Q: The target is a globin, with this sequence: MAMLYDEVGGSEFFVRLVDCFYEGVVQDIVLWPLYPDHDDLAGARERLTLFLIQYWGGPTTYSDERGHPRLRQRHFPFAIGELERDRWMLHMQAAVDECATDPNIHAQLTEYMTNAAQHMINR

The starting minibinder is: PRKNMTDAQLDAIYSELEAKYNAEGQRKYDALKAKGASGAELAKFQLYWKFKKEVMIDRKLEEAQQ

Modelled complex:
């Protein structure tokens, strides 16, 4: 099975995707205040980028440095209800729309991100 | 109240669960293939299982800390 990581051209795609996502997040009055360390934006970008690279079949740098993903345990910078889930998806969907022009890649990423955002609701 | 487990303890449980769920996924994949599932159907199953595995592991880790 061809891995999505290879189909999108590797790490650069995910770097761009995450950058687009965070451009929205840092301007969002619901999401941005929930981030615990506004001075660590580069760290937040790197962690999400490395996780997605690994999830979709790229290098395992995320786990080599940080251990297993443990999605809900490690990647919750904030309390997440339906409003936060919707705002997260607003920005992630915009990033996917911008970066993923191939319809099959777009569909796979949209489905994953929708399911992941739903899974992260913790209230 | 929640148990106070270390990252090493959580990672060890994760590894054990991952091996268990990977084996279950392989059995389900093989059963689908034996029933004549197409390459596209098998690829769809693999994506489905990959995400479901993560959900099941997260749930078990939360249970282990209760």
């Amino acid at each position: 099975m061809a891995m999505l990581y290879d189909e999108v051209g590797g790490s650069e795609f995910f770097v761009r995707l995450v950058d687009c996502f965070y451009e929205g997040v840092v301007q969002d009055i619901v999401l941005w205040p929930l981030y615990p360390d506004h001075d660590d934006l580069a760290g937040a970008r790197e962690r999400l980028t490395l996780f997605l690279i690994q999830y979709w079949g790229g290098p395992t740098t995320y786990s080599d440095e940080r251990g297993h993903p443990r999605l809900r345990q490690r990647h919750f910078p904030f309390a997440i209800g339906e409003l936060e889930r919707d705002r997260w998806m607003l920005h992630m969907q915009a990033a996917v729309d911008e970066c993923a022009t191939d319809p099959n890649i777009h569909a796979q990423l949209t489905e994953y991100m929708t399911n992941a955002a739903q899974h992260m609701i913790n209230r | 109240p929640r148990k106070n487990m270390t990252d090493a303890q959580l990672d060890a449980i994760y590894s054990e669960l991952e091996a268990k769920y990977n084996a279950e996924g392989q059995r389900k994949y093989d059963a689908l293939k034996a029933k004549g599932a197409s390459g596209a159907e098998l690829a769809k199953f693999q994506l489905y299982w990959k995400f479901k595995k993560e959900v099941m592991i997260d749930r078990k880790l939360e249970e282990a800390q209760q």

A: Every structure and binding effect here is computed, and none has been measured.

Q: The first trial puts methionine in place of Lys50, leucine in place of Glu54 and aspartate in place of Glu62, all in the binder's second helix. What happens?

A: It is predicted to bind far worse than the starting design, our baseline, and has no reliable pose. Lys50 hydrogen-bonds to the backbone of target Tyr55, which methionine's side chain cannot do. Glu62 forms a salt bridge with target Arg72, which the shorter aspartate may not reach. Glu54 has no steady contact.

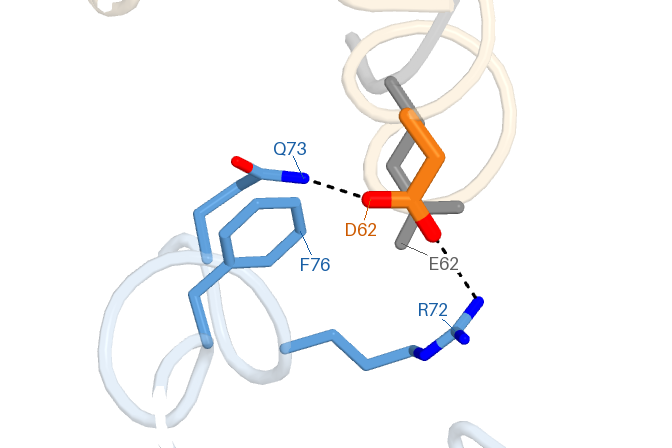
Aspartate in place of Glu62 near target Arg72, Gln73 and Phe76, with the old side chain gray, the new orange and the target blue. Here and below, any dashes link polar atoms that lie close in one sampled model; the description keeps to bonds found in a majority of the models.

Q: What about lysine in place of Tyr14, glutamine in place of Glu54 and aspartate in place of Glu62?

A: By the model, this is far less likely to bind, with no clear placement. Tyr14, in the first helix, rests against the target's loop at His68 and Arg70. Lysine removes the ring and could repel that arginine, though the shortened residue 62 is also suspect.

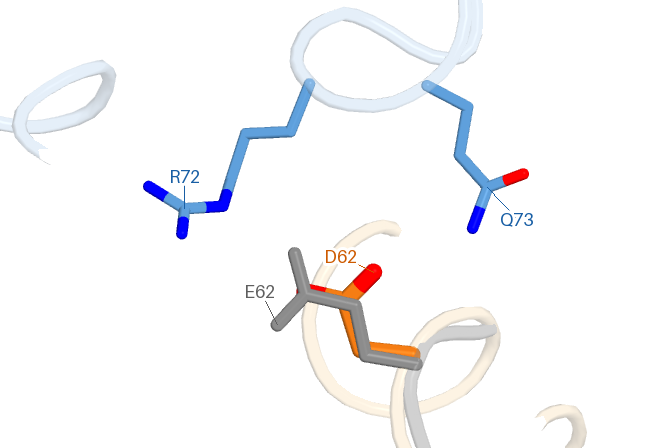
Aspartate in place of Glu62, with target Arg72 and Gln73.

Q: And isoleucine in place of Asp7, arginine in place of Leu10 and alanine in place of Asp11?

A: Predicted binding is much weaker, and the pose is uncertain. Both first-helix aspartates form salt bridges with target Arg70, while Leu10 lies against it and target Gln73. Removing two negative charges and adding a positive one probably makes this patch hostile to the arginine.

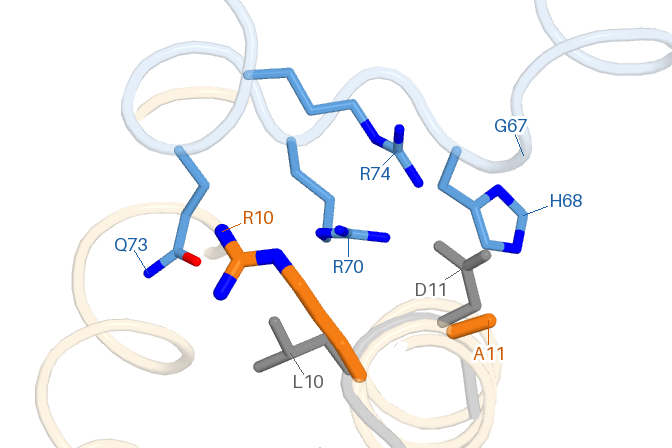
Alanine in place of Asp11 and arginine in place of Leu10, near target His68, Arg70 and Gln73.

Q: Next come serine in place of Asp11, arginine in place of Glu62 and arginine in place of Gln65.

A: The model finds binding far less likely and settles on no pose. The acids that pair with target Arg70 and Arg72 disappear, and Gln65, which only grazes target Gln73, becomes positive too. Charge repulsion is a plausible cause.

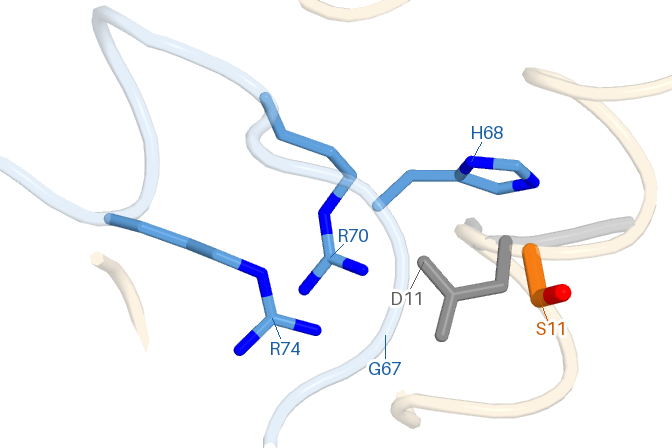
Serine in place of Asp11, with target Gly67, His68 and Arg70.

Q: How do tyrosine in place of Arg2, glutamine in place of Tyr14 and glutamine in place of Leu47 fare?

A: The variant is predicted to bind worse. Gln14 keeps target His68 but loses Arg70, and binder Asp11 loses its hydrogen bond to the His68 backbone, suggesting the ring helps seat this loop. Residue 47 trades target Gln108 for Trp56. Residue 2, in a loop, still only brushes target Gln73.

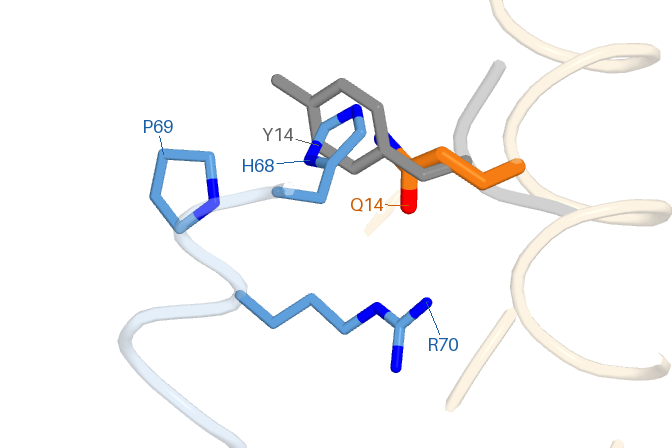
Glutamine in place of Tyr14, with target His68, Pro69 and Arg70.

Q: What follows from serine in place of Asp11, tyrosine in place of Gln46 and valine in place of Leu47?

A: Much weaker binding is predicted, without a dependable pose. Serine cannot reproduce Asp11's salt bridge, and valine may fall short of target Gln108, which Leu47 touches. Gln46 hardly reaches target Met1, so it has little contact to lose.

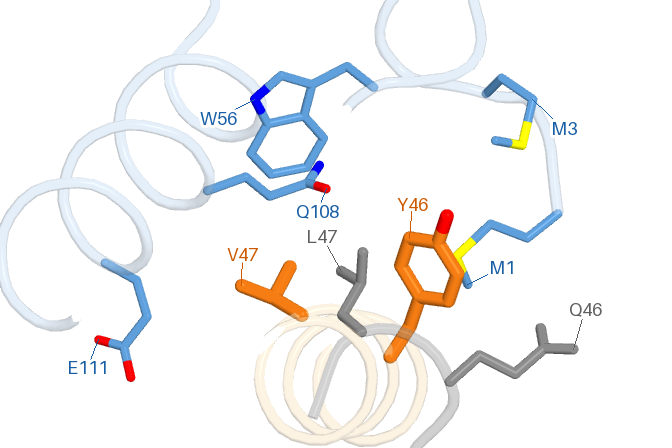
Valine in place of Leu47 and tyrosine in place of Gln46, near target Met1, Trp56 and Gln108.

Q: Suppose we take glutamate in place of Asp11, methionine in place of Lys50 and glutamate in place of Phe51.

A: That is far less likely to bind, by the model, and its position is unresolved. Phe51 lies against a target helix at Tyr112, Asn115 and Ala116, where burying a charge would probably be costly. Lys50's hydrogen bond goes too, so the lengthened acid at 11 cannot be judged separately.

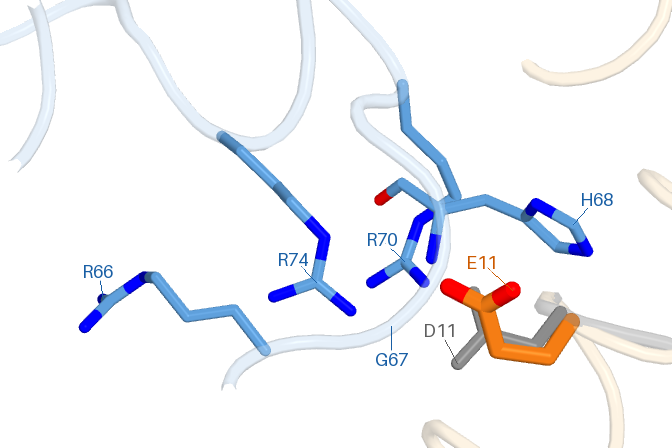
Glutamate in place of Asp11, with target Gly67, His68 and Arg70.

Q: What of histidine in place of Leu10, glutamine in place of Tyr14 and histidine in place of Val55?

A: It is predicted to bind far more weakly, with no trustworthy pose. Leu10 and Tyr14 both flank target Arg70, and Val55 meets target His119. More polar, differently shaped side chains may fit these spots poorly.

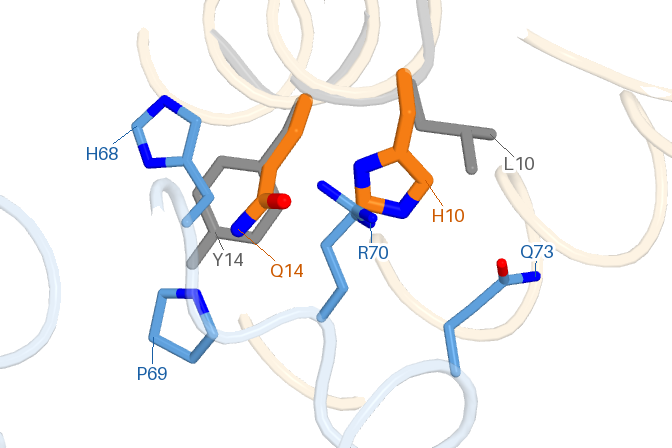
Histidine in place of Leu10 and glutamine in place of Tyr14, near target His68, Arg70 and Gln73.

Q: And glutamate in place of Gln9 with tyrosine in place of Arg59?

A: This is predicted to bind better, and it becomes the baseline. Arg59, in the second helix, has no steady contact, whereas tyrosine settles against target Arg72 and His119. A neutral ring plausibly suits them better than a positive charge. Residue 9 makes no lasting contact either way, though its new charge could contribute.

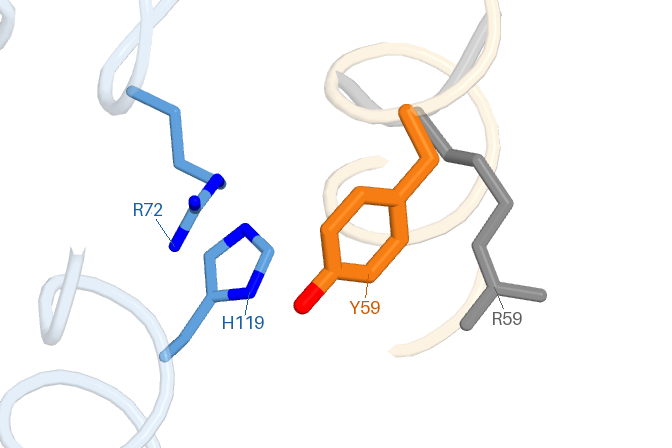
Tyrosine in place of Arg59, with target Arg72 and His119.

Q: Now glutamate in place of Asp7, glutamine in place of Glu18 and glutamate in place of Ala43?

A: Predicted binding is far worse, and the binder adopts a different pose. Residue 7 pairs with target Arg72 instead of Arg70, residue 18 loses its faint touch on target His68, and residue 43 leaves target Met1. An acid at 43 may be repelled by the target's Glu7.

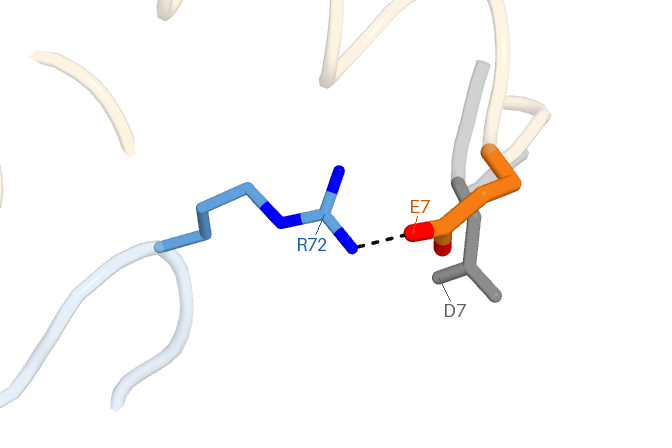
Glutamate in place of Asp7, with target Arg72.

Q: What happens with asparagine in place of Asp7, arginine in place of Ala43 and glutamine in place of Glu54?

A: The design is predicted to bind more tightly, so all three enter the baseline. Arg43 keeps alanine's contact with target Met1, adds a salt bridge to target Glu7, and hydrogen-bonds to target Gln108 and the Ala2 backbone. Gln54 touches target Leu71 and bonds to the Pro69 backbone, whose carbonyl would suit an amide better than an acid. Asn7 swaps the salt bridge to target Arg70 for a hydrogen bond. No mutation alone can take the credit.

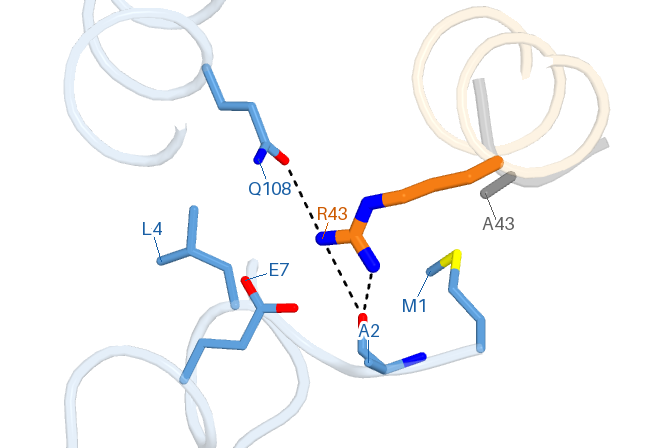
Arginine in place of Ala43, with target Met1, Ala2, Glu7 and Gln108.

Q: How about glutamine in place of Leu10, tryptophan in place of Asp11 and glutamine in place of Tyr14?

A: The model makes binding far less likely and offers no firm pose. These residues cradle the target loop from Gly67 to Arg70. Tryptophan removes the salt bridge and may crowd that loop, while the glutamines give up hydrophobic surface.

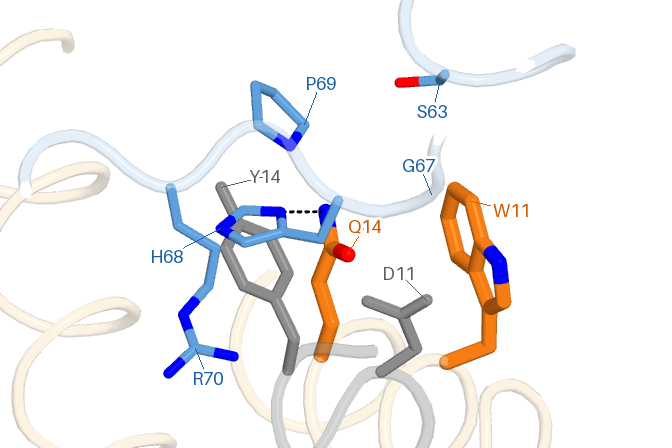
Tryptophan in place of Asp11 and glutamine in place of Tyr14, near target Gly67, His68 and Arg70.

Q: And isoleucine in place of Arg2 with leucine in place of Lys52?

A: Predicted binding is about the same, so the baseline stands. Arg2 now touches target Phe76, and isoleucine loses that contact, suggesting it is dispensable. Neither side chain at 52 steadily meets the target.

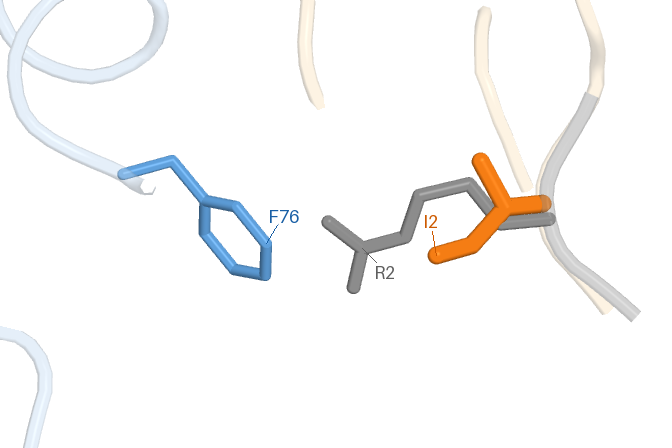
Isoleucine in place of Arg2, with target Phe76.

Q: What comes of glutamate in place of Asn7, proline in place of Leu47 and glycine in place of Leu61?

A: It is predicted to bind much worse, with no convincing pose. Proline and glycine both tend to destabilize helices. They also remove leucines that touch the target, Leu47 at Trp56 and Gln108, and Leu61 at Arg70. The effect of replacing Asn7, another partner of that arginine, cannot be separated.

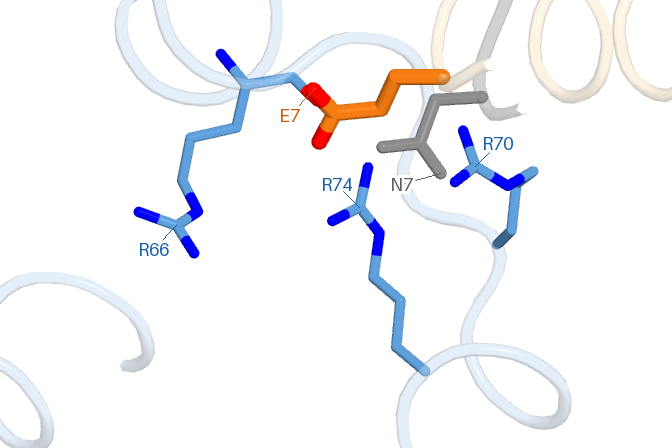
Glutamate in place of Asn7, with target Arg66, Arg70 and Arg74.

Q: Consider leucine in place of Arg2, lysine in place of Gln54 and valine in place of Asp58.

A: Binding is far less likely, by the model, and no placement is reliable. Asp58 hydrogen-bonds to target His119 and the backbone of Leu71 and Arg72, which valine's side chain cannot do. Lysine brings positive charge near the target's arginines. Both probably matter more than Arg2's contact with target Phe76.

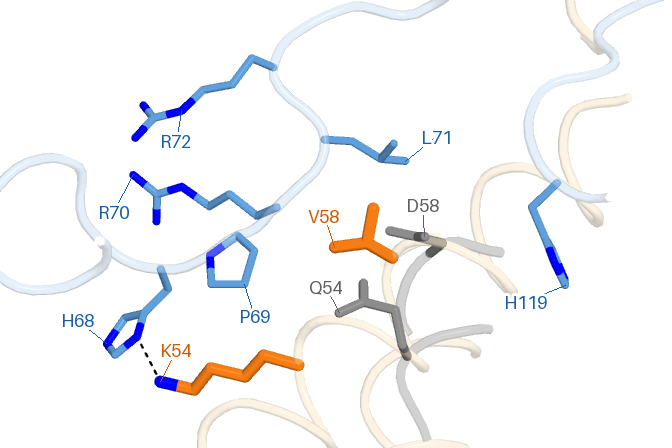
Valine in place of Asp58 and lysine in place of Gln54, near target Pro69, Leu71, Arg72 and His119.

Q: What about tyrosine in place of Arg2, alanine in place of Gln46 and leucine in place of Lys52?

A: This variant is predicted to bind better and takes over as the baseline. Tyr2 keeps the contact with target Phe76, Ala46 gives up target Met1, and Leu52 has no steady partner. The contacts do not explain the gain, though ring pairing or a steadier helix might.

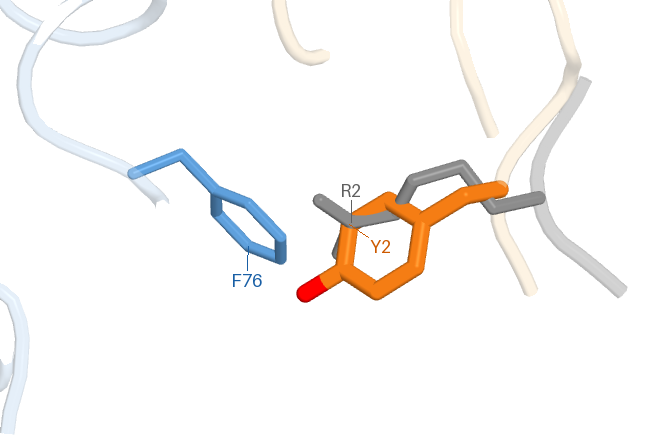
Tyrosine in place of Arg2, with target Phe76.

Q: Then glutamine in place of Asp11, phenylalanine in place of Arg43 and lysine in place of Gln54?

A: The prediction is much weaker binding and an uncertain pose. The salt bridges to target Arg70 and Glu7 both become impossible, and phenylalanine cannot supply Arg43's hydrogen bonds. Lysine may also disturb Gln54's bond to target Pro69.

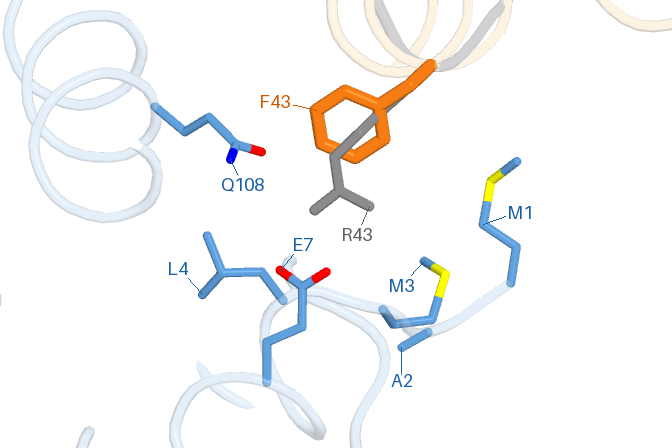
Phenylalanine in place of Arg43, with target Ala2, Glu7 and Gln108.

Q: And leucine in place of Tyr14 with threonine in place of Arg43?

A: It is predicted to bind far worse. Thr43 reaches only target Met1, losing arginine's polar network, and Leu14 misses target Pro69. Binder Asn7 and Asp11 lose hydrogen bonds to the target loop. New ones, from binder Glu18 to target His68 and binder Gln65 to target Gln73, apparently cannot compensate.

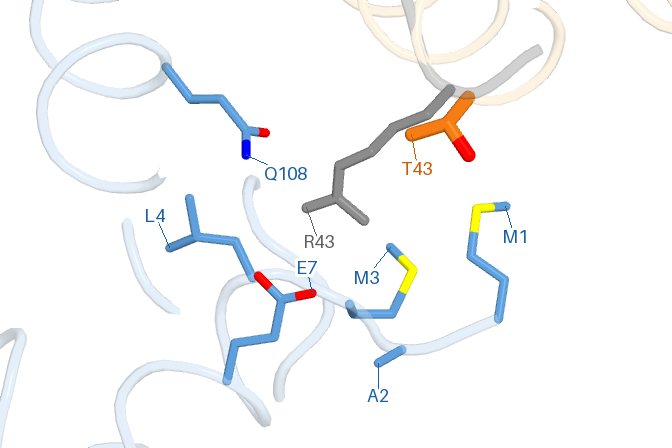
Threonine in place of Arg43, with target Met1, Ala2, Glu7 and Gln108.

Q: Which design is best overall?

A: The baseline carrying Tyr2, Asn7, Glu9, Arg43, Ala46, Leu52, Gln54 and Tyr59 is predicted to bind far better than the start, with a confidently modelled interface: PYKNMTNAELDAIYSELEAKYNAEGQRKYDALKAKGASGAELRKFALYWKFLKQVMIDYKLEEAQQ

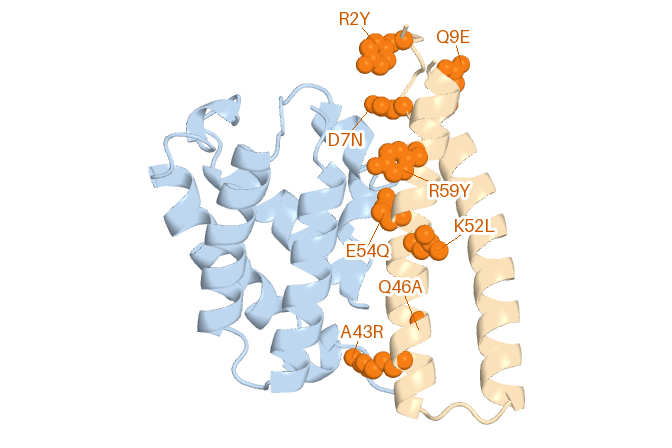
The final complex, with the target pale blue, the binder pale orange and changed side chains as orange spheres.

Q: What does this target want from a binder?

A: Mutations come in groups, so individual roles are inferred. Around the target's His68 and Arg70, the predictions favor an acid at binder position 11, an aromatic ring at 14, leucines at 10 and 61, and a hydrogen-bonding residue at 7. Near target Arg72 and His119, they favor Asp58 and Glu62 alongside Val55 and Tyr59, with a neutral amide at 54 for the loop backbone.

Elsewhere, they favor a long positive side chain at 43 for target Glu7, hydrophobic Leu47 and Phe51 against the target's helices, and Lys50 for the backbone of target Tyr55. They disfavor removing the acids at 11, 58 and 62, adding positive charge beside the target's arginines, making hydrophobic contacts polar, and putting proline or glycine in the second helix.